Designing a minibinder against Drosophila cuticular protein 47Eg

The surface this binder covers on cuticular protein 47Eg, from Drosophila melanogaster, has two main parts: a sheet of strands rich in aromatic and aliphatic side chains, with glutamines among them, and a helix flanked by proline-rich loops.

The target sequence is: NEDANVLRAEQQVNVDGFAYAVELDNSVNVQQKGDLNGEEWVVKGSQSWTSPENVPVSIQYIADANGYQVVSANPPLPTPPPIPEAIQRSLEYIAAHPPSQ

We start from a three-helix minibinder of 63 residues: MSDEEFIRRVERRLREIFKDGPSVEAILEAHMLLQYLTQEYGAKNSPRLAPIFDQILIEAFMN

Structure prediction before any mutation:
Amino acid sequence: NEDANVLRAEQQVNVDGFAYAVELDNSVNVQQKGDLNGEEWVVKGSQSWTSPENVPVSIQYIADANGYQVVSANPPLPTPPPIPEAIQRSLEYIAAHPPSQ
Amino acid sequence: MSDEEFIRRVERRLREIFKDGPSVEAILEAHMLLQYLTQEYGAKNSPRLAPIFDQILIEAFMN
Repeated sequence: NEDANVLRAEQQVNVDGFAYAVELDNSVNVQQKGDLNGEEWVVKGSQSWTSPENVPVSIQYIADANGYQVVSANPPLPTPPPIPEAIQRSLEYIAAHPPSQ
Repeated sequence: MSDEEFIRRVERRLREIFKDGPSVEAILEAHMLLQYLTQEYGAKNSPRLAPIFDQILIEAFMN
């Protein structure tokens, strides 16, 4: 992971949208496309790679006026339980203040 | 908190998630974080955060 090379990098930017695609020689493929839909952006993306255990992983998401949503994942993401510990730490960090009690 | 500060804090947290490399767990954790942020802070910044996440992910794989 420390020394990957770019096999392909493409970017298109215009007033109403953008597209971005990067492929690395370590199996990473990242693609993103943003389109301005009226006054709101719709960003769709996909990420794929092969894990060190030789398991193919792919994730597709959309980020728009309804927020950030994973629309496809293989292997599947965990079901939404009580917030995972790591996410709890991130939410606390972003909130910036401990409760004042 | 301003939108700019919110985005900076999320960016910093995403980089922390990847501090030990782009493991499957780290990448999934980052996706879950962004989804939960919608529920906690609304959808306003989600389109801006997605490109930031992809940039951080690519950097993590390139180191």

Its first helix lies against the target's helix, its third covers the sheet, and its second touches both. All structures here are computed rather than measured, as is every verdict on whether a swap strengthens, weakens or maintains binding. Each variant is built on, and compared with, the best design so far, the incumbent. Swaps always name binder residues.

1. We begin with I27V/S46A/D54Q. Binder I27 rests on target W49, S46 hydrogen-bonds to the backbone of target Y68, and D54 bonds to target Q32, Q47 and Y61. The variant comes out far ahead in the prediction and becomes the incumbent. V27 keeps its partner, A46 adds target A63, and Q54 bonds to target Y20, Y61 and the Q31 backbone. A better fit to the sheet is plausible, but no single swap can take the credit.

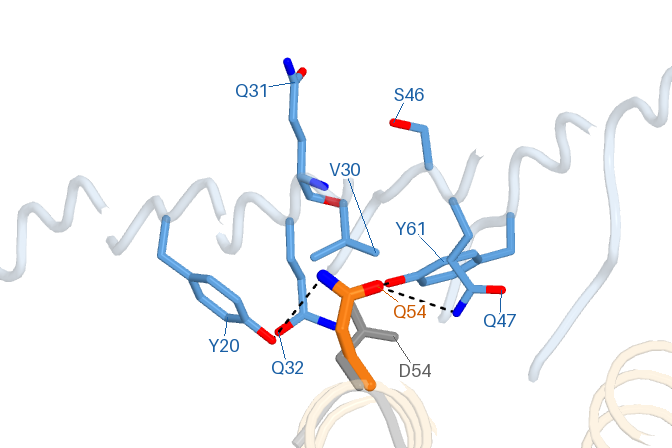
D54Q near target Y20, Q32 and Y61, with the old side chain gray, the new one orange and target residues blue. Dashes in these pictures mark polar contacts in a single prediction; the text goes by what most predictions agree on, which may be fewer bonds.

2. Next is L28I/H31Q/P47I. Binder L28 touches target L77 and P78, and P47 touches target W41, A63 and D64. Binder H31 bonds to target Q47 and Y68 amid I59, Y61 and V70. In the prediction, this falls far behind. Q31 keeps both hydrogen bonds but packs only against target I59, while the isoleucines retain most of the old contacts. Losing the ring's packing may be part of the cost.

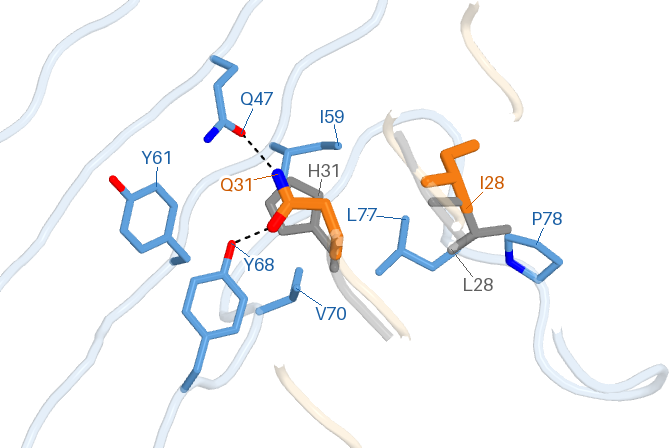
H31Q and L28I with target Q47, I59, Y68 and L77.

3. In Q39N/A46G/Q54N, binder Q39 starts out grazing the target, A46 sits on target A63, G67 and Y68, and Q54 bonds into the sheet. The prediction is about level, so the incumbent stays. N39 gains a bond to target Q69, G46 makes little contact, and N54 loses its hydrogen bonds. Gains and losses may cancel, or these contacts may matter little.

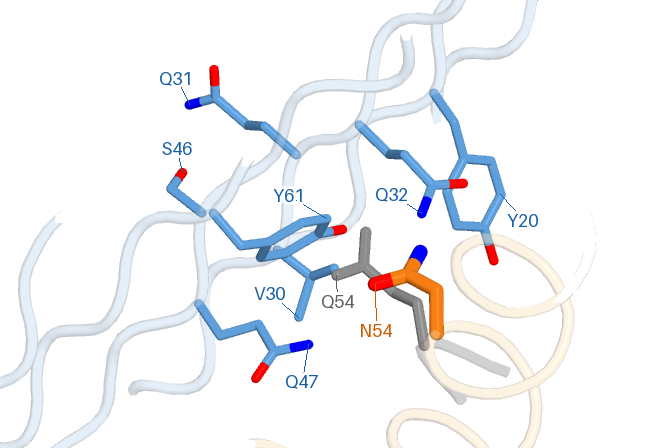
Q54N with target Y20, Q31, Q32 and Y61.

4. R9L replaces a first-helix arginine that leans on target Y93 and hydrogen-bonds to it. This variant comes out behind in the prediction. Leucine touches target Y93 and I94 but cannot donate a side-chain hydrogen bond, which suggests that greasy contact alone is a poor substitute here.

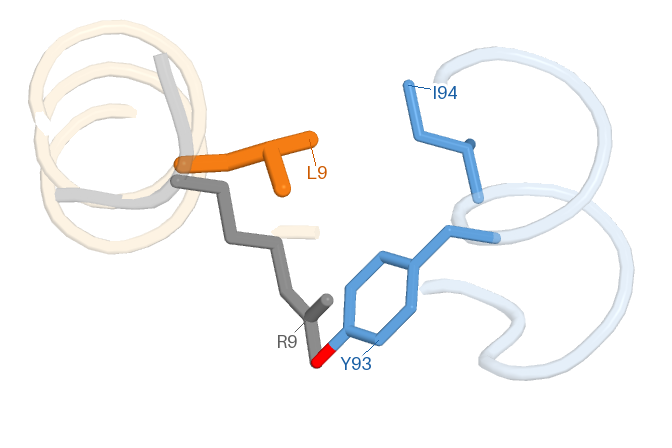
R9L with target Y93 and I94.

5. Now take M1Y/Y41I/I58W. Binder loop residues M1 and Y41 both meet target I94 and P99, while I58 covers target V22 and V30. The prediction puts the variant far behind. Neither Y1 nor I41 reaches target I94, and W58 trades target V30 for L24. Packing may suffer on both helix and sheet, though we cannot separate the effects.

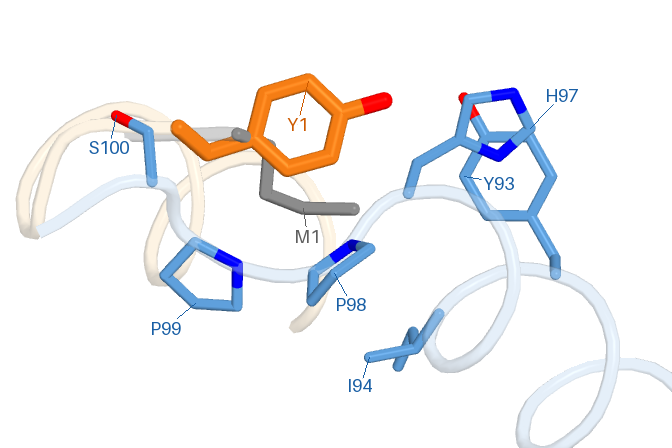
M1Y with target Y93, I94, H97 and P99.

6. Q54D/M62K/N63S changes the binder's sheet-bonding glutamine, a methionine lying on target V6 and L24, and a terminal residue with hardly any contact. The result is a predicted tie, and the incumbent remains. D54 bonds to target Y20, Q32, Q47 and Y61, and K62 still touches target L24. Aspartate apparently suits this polar patch too, and lysine's long stem may partly stand in for methionine.

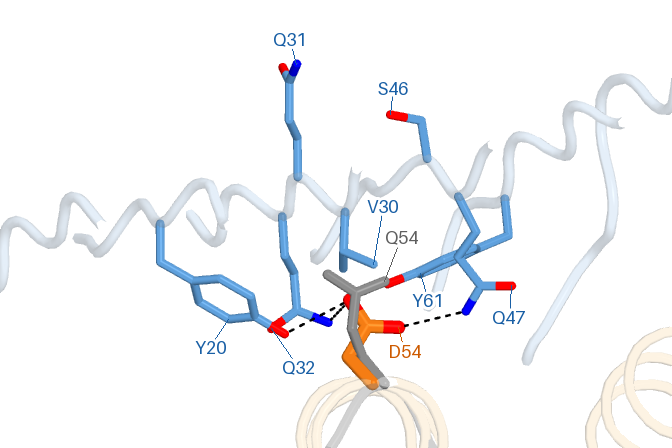
Q54D with target Y20, Q32, Q47 and Y61.

7. P47R alters a proline early in the third helix, set against target W41, A63 and D64. It lands behind in the prediction. Arginine keeps target W41 and reaches V43, but leaves the other two. A compact, rigid ring probably fits this corner better than a long, charged chain.

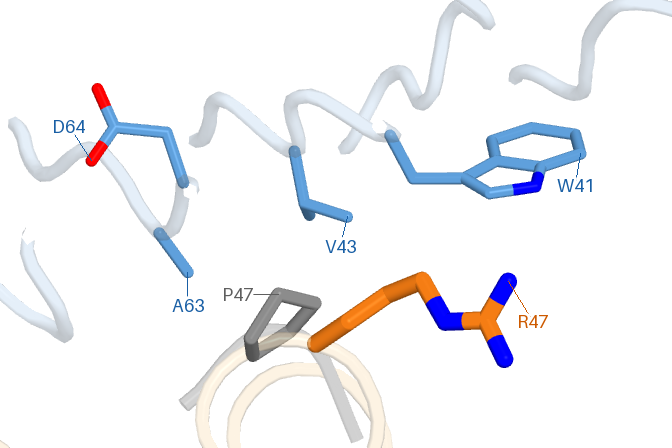
P47R with target W41, V43, A63 and D64.

8. R9I/H31S/P47H revisits the arginine bonded to target Y93, the histidine bonded to target Q47 and Y68, and the proline beside target W41. The variant trails the incumbent in the prediction. I9 packs without a hydrogen bond, S31 scarcely reaches the sheet, and H47 retains only target W41. Serine looks too short, but any of the three could contribute.

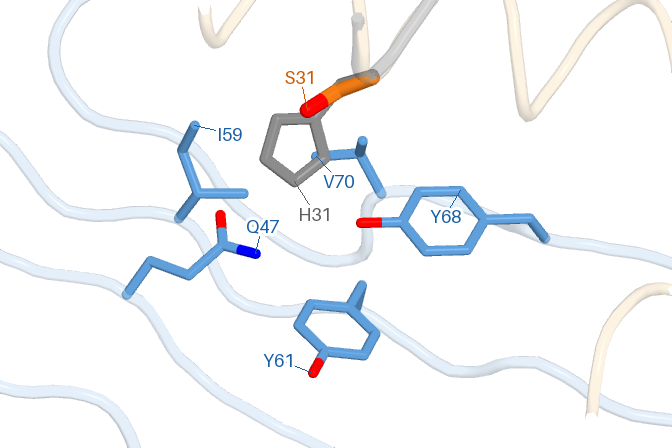
H31S with target Q47, I59, Y68 and V70.

9. Consider F6W/H31M/P51Y. Binder F6 touches target I94 and P99, H31 bonds and packs into the sheet, and P51 touches target Q32. This comes out ahead in the prediction, and all three swaps carry forward. W6 keeps target I94, M31 preserves the packing without the hydrogen bonds, and Y51 reaches target F18 and Y20. That new aromatic contact is a possible reason, though it is not tested alone.

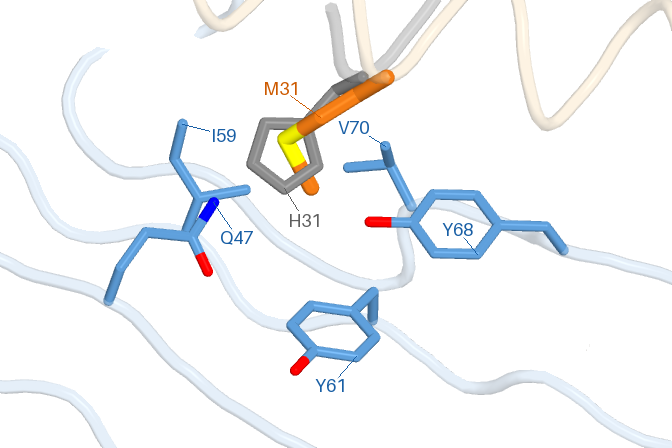
H31M with target Q47, I59, Y61, Y68 and V70.

10. P47V/Q55Y/L57Y lies wholly in the third helix, where P47 now touches target W41 and V43, Q55 bonds to target Y20, and L57 meets target Q47. The prediction leaves it far behind. Y57 spreads onto target V28, V30 and W49, but V47 loses target W41 and Y55 finds no lasting partner. Those losses may outweigh the added packing.

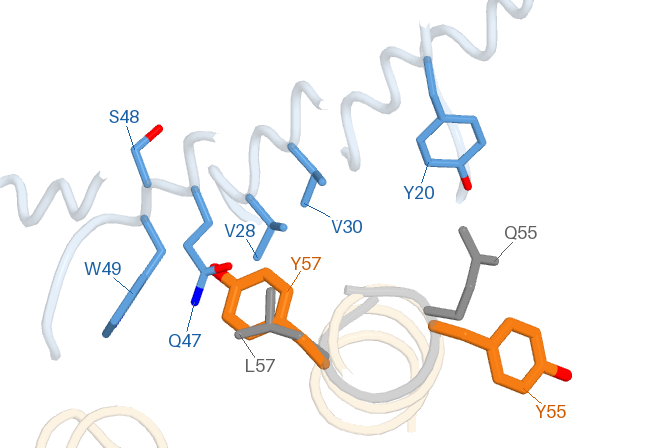
L57Y and Q55Y with target Y20, V28, V30, Q47 and W49.

11. With R12W/R13S/Q35W, binder R12 begins nearly free, R13 lies along target S90 and Y93, and Q35 rests on target Y68 and Q69 while bonding to the V70 backbone. The variant comes out behind in the prediction. S13 keeps a bond to target S90 but loses the packing, and both tryptophans merely brush the surface. Their bulk seems to buy no useful contact.

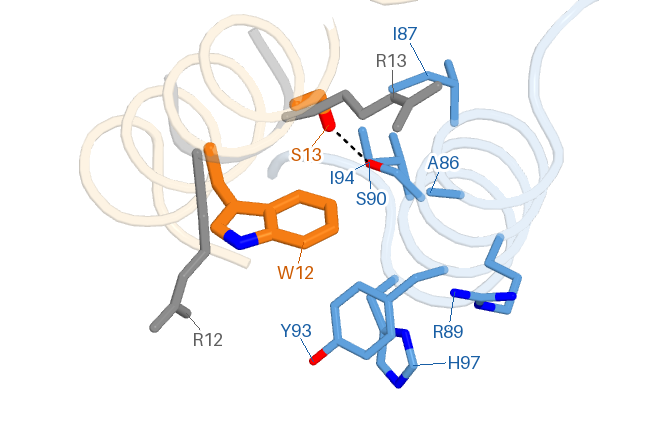
R13S and R12W with target A86, S90 and Y93.

12. R9W/V27I/N63L changes a valine on target W49 and two residues that only skim the target in this incumbent. It finishes far behind in the prediction. W9 now contacts target S90, Y93 and I94, I27 stays on target W49, and L63 remains peripheral. These local contacts do not explain the drop, although elsewhere the second helix loses packing against target Q69 and V70.

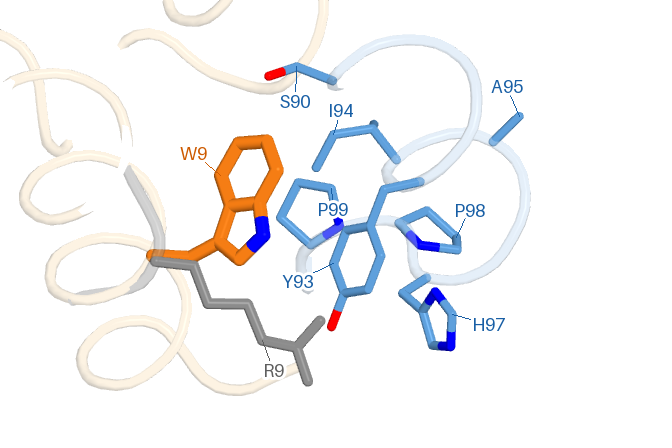
R9W with target S90, Y93 and I94.

13. In R9E/R13L/A46S, binder R9 is again only lightly engaged, R13 bonds to target S90, and A46 sits on target G67. The prediction places this behind. E9 touches target Y93 and I94, L13 moves to target I87 and L91, and S46 bonds to the backbone of target D64. Losing the bond to target S90 may contribute, as may the shift in charge.

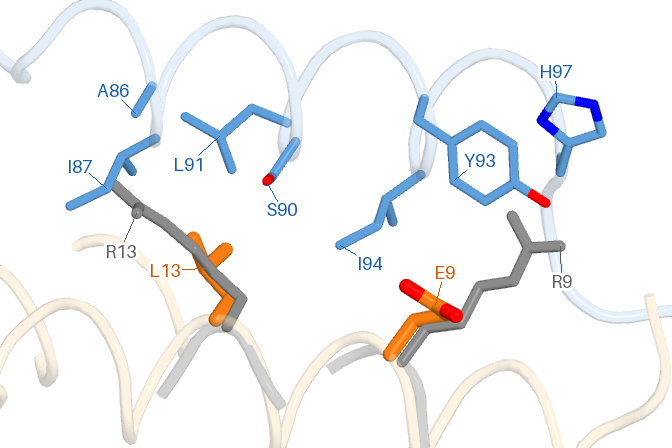
R13L and R9E with target I87, S90, L91, Y93 and I94.

14. Y51I replaces the tyrosine lying against target F18 and Y20. The two designs run about even in the prediction, and tyrosine stays. Isoleucine keeps target F18 and exchanges Y20 for V43, so hydrophobic coverage may be enough here, with or without a ring.

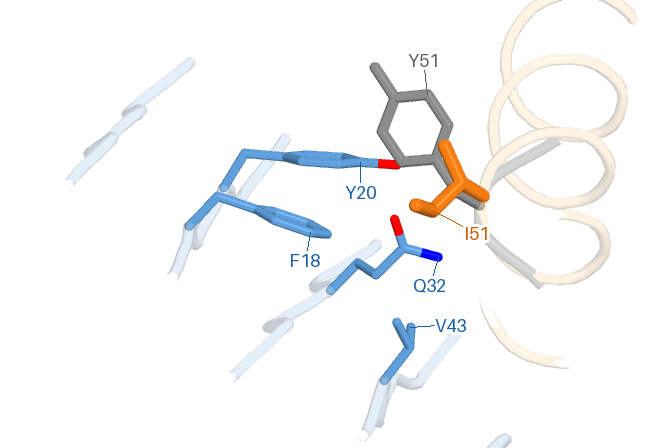
Y51I with target F18, Y20, Q32 and V43.

15. M31H changes the second-helix methionine nestled among target I59, Y61, Y68 and V70. The variant comes out ahead in the prediction and takes over as incumbent. Histidine keeps all those neighbors and restores the bonds to target Q47 and Y68, so this site likely rewards packing and polarity together. It also implies that the gain in variant 9 comes from F6W, P51Y or both.

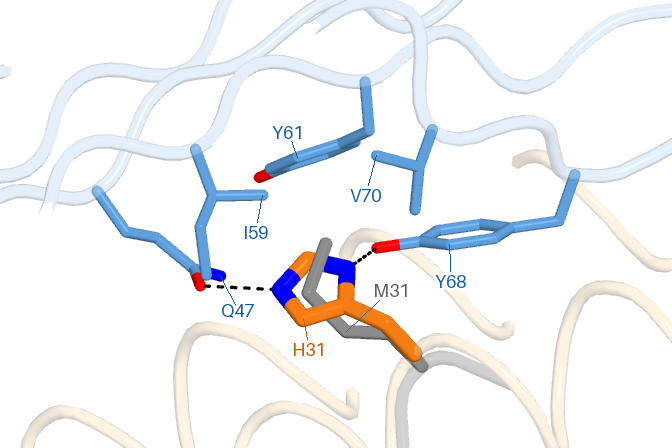
M31H with target Q47, I59, Y61, Y68 and V70.

16. A50Y/F53P/Q55F changes the third helix, where A50 and F53 touch target Y68 and Q55 bonds to target Y20. It drops far behind in the prediction. The binder cannot be placed reliably, so we have no new contacts to read. Proline may disrupt the helix, and tyrosine may crowd a space that fits alanine.

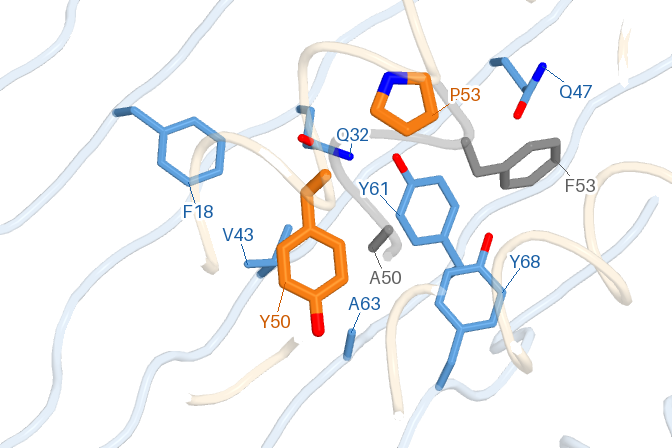
A50Y and F53P with target Q32, Q47, Y61 and Y68.

The best design overall is variant 15, which carries F6W/I27V/S46A/P51Y/D54Q. It comes out far ahead of the start in the prediction, with a confidently modelled interface.

Its sequence is: MSDEEWIRRVERRLREIFKDGPSVEAVLEAHMLLQYLTQEYGAKNAPRLAYIFQQILIEAFMN

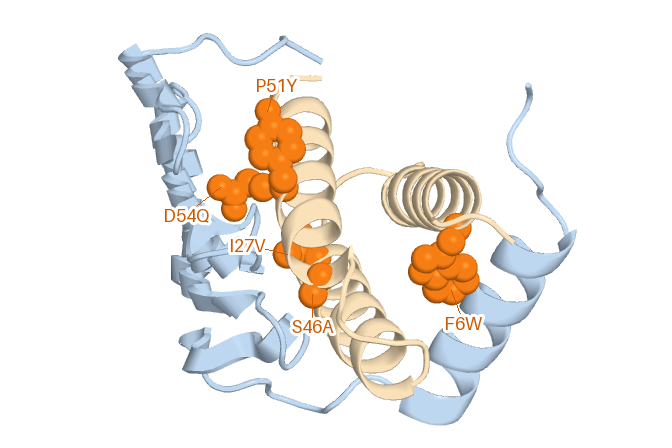
The whole final complex, with the target pale blue, the binder pale orange and side chains that differ from the start as orange spheres.

So what does this target want? On the sheet, the predictions favor histidine at binder position 31, packing and hydrogen-bonding at once, and compact proline at 47 beside target W41. They accept tyrosine or isoleucine at 51, over target F18, and a polar side chain at 54, where glutamine, aspartate and asparagine appear in comparable designs. Small V27 and A46 and aromatic W6 belong to the binder's favored combinations, though none is tested alone.

Along the target's helix, the predictions favor arginine at binder position 9. With less certainty, because the swaps come in groups, they also favor keeping binder R13 and Y41 there, and Q35, Q55 and I58 on the sheet. They argue against trading hydrogen-bonding side chains for hydrophobic bulk, shrinking position 31, or putting proline in the middle of the third helix.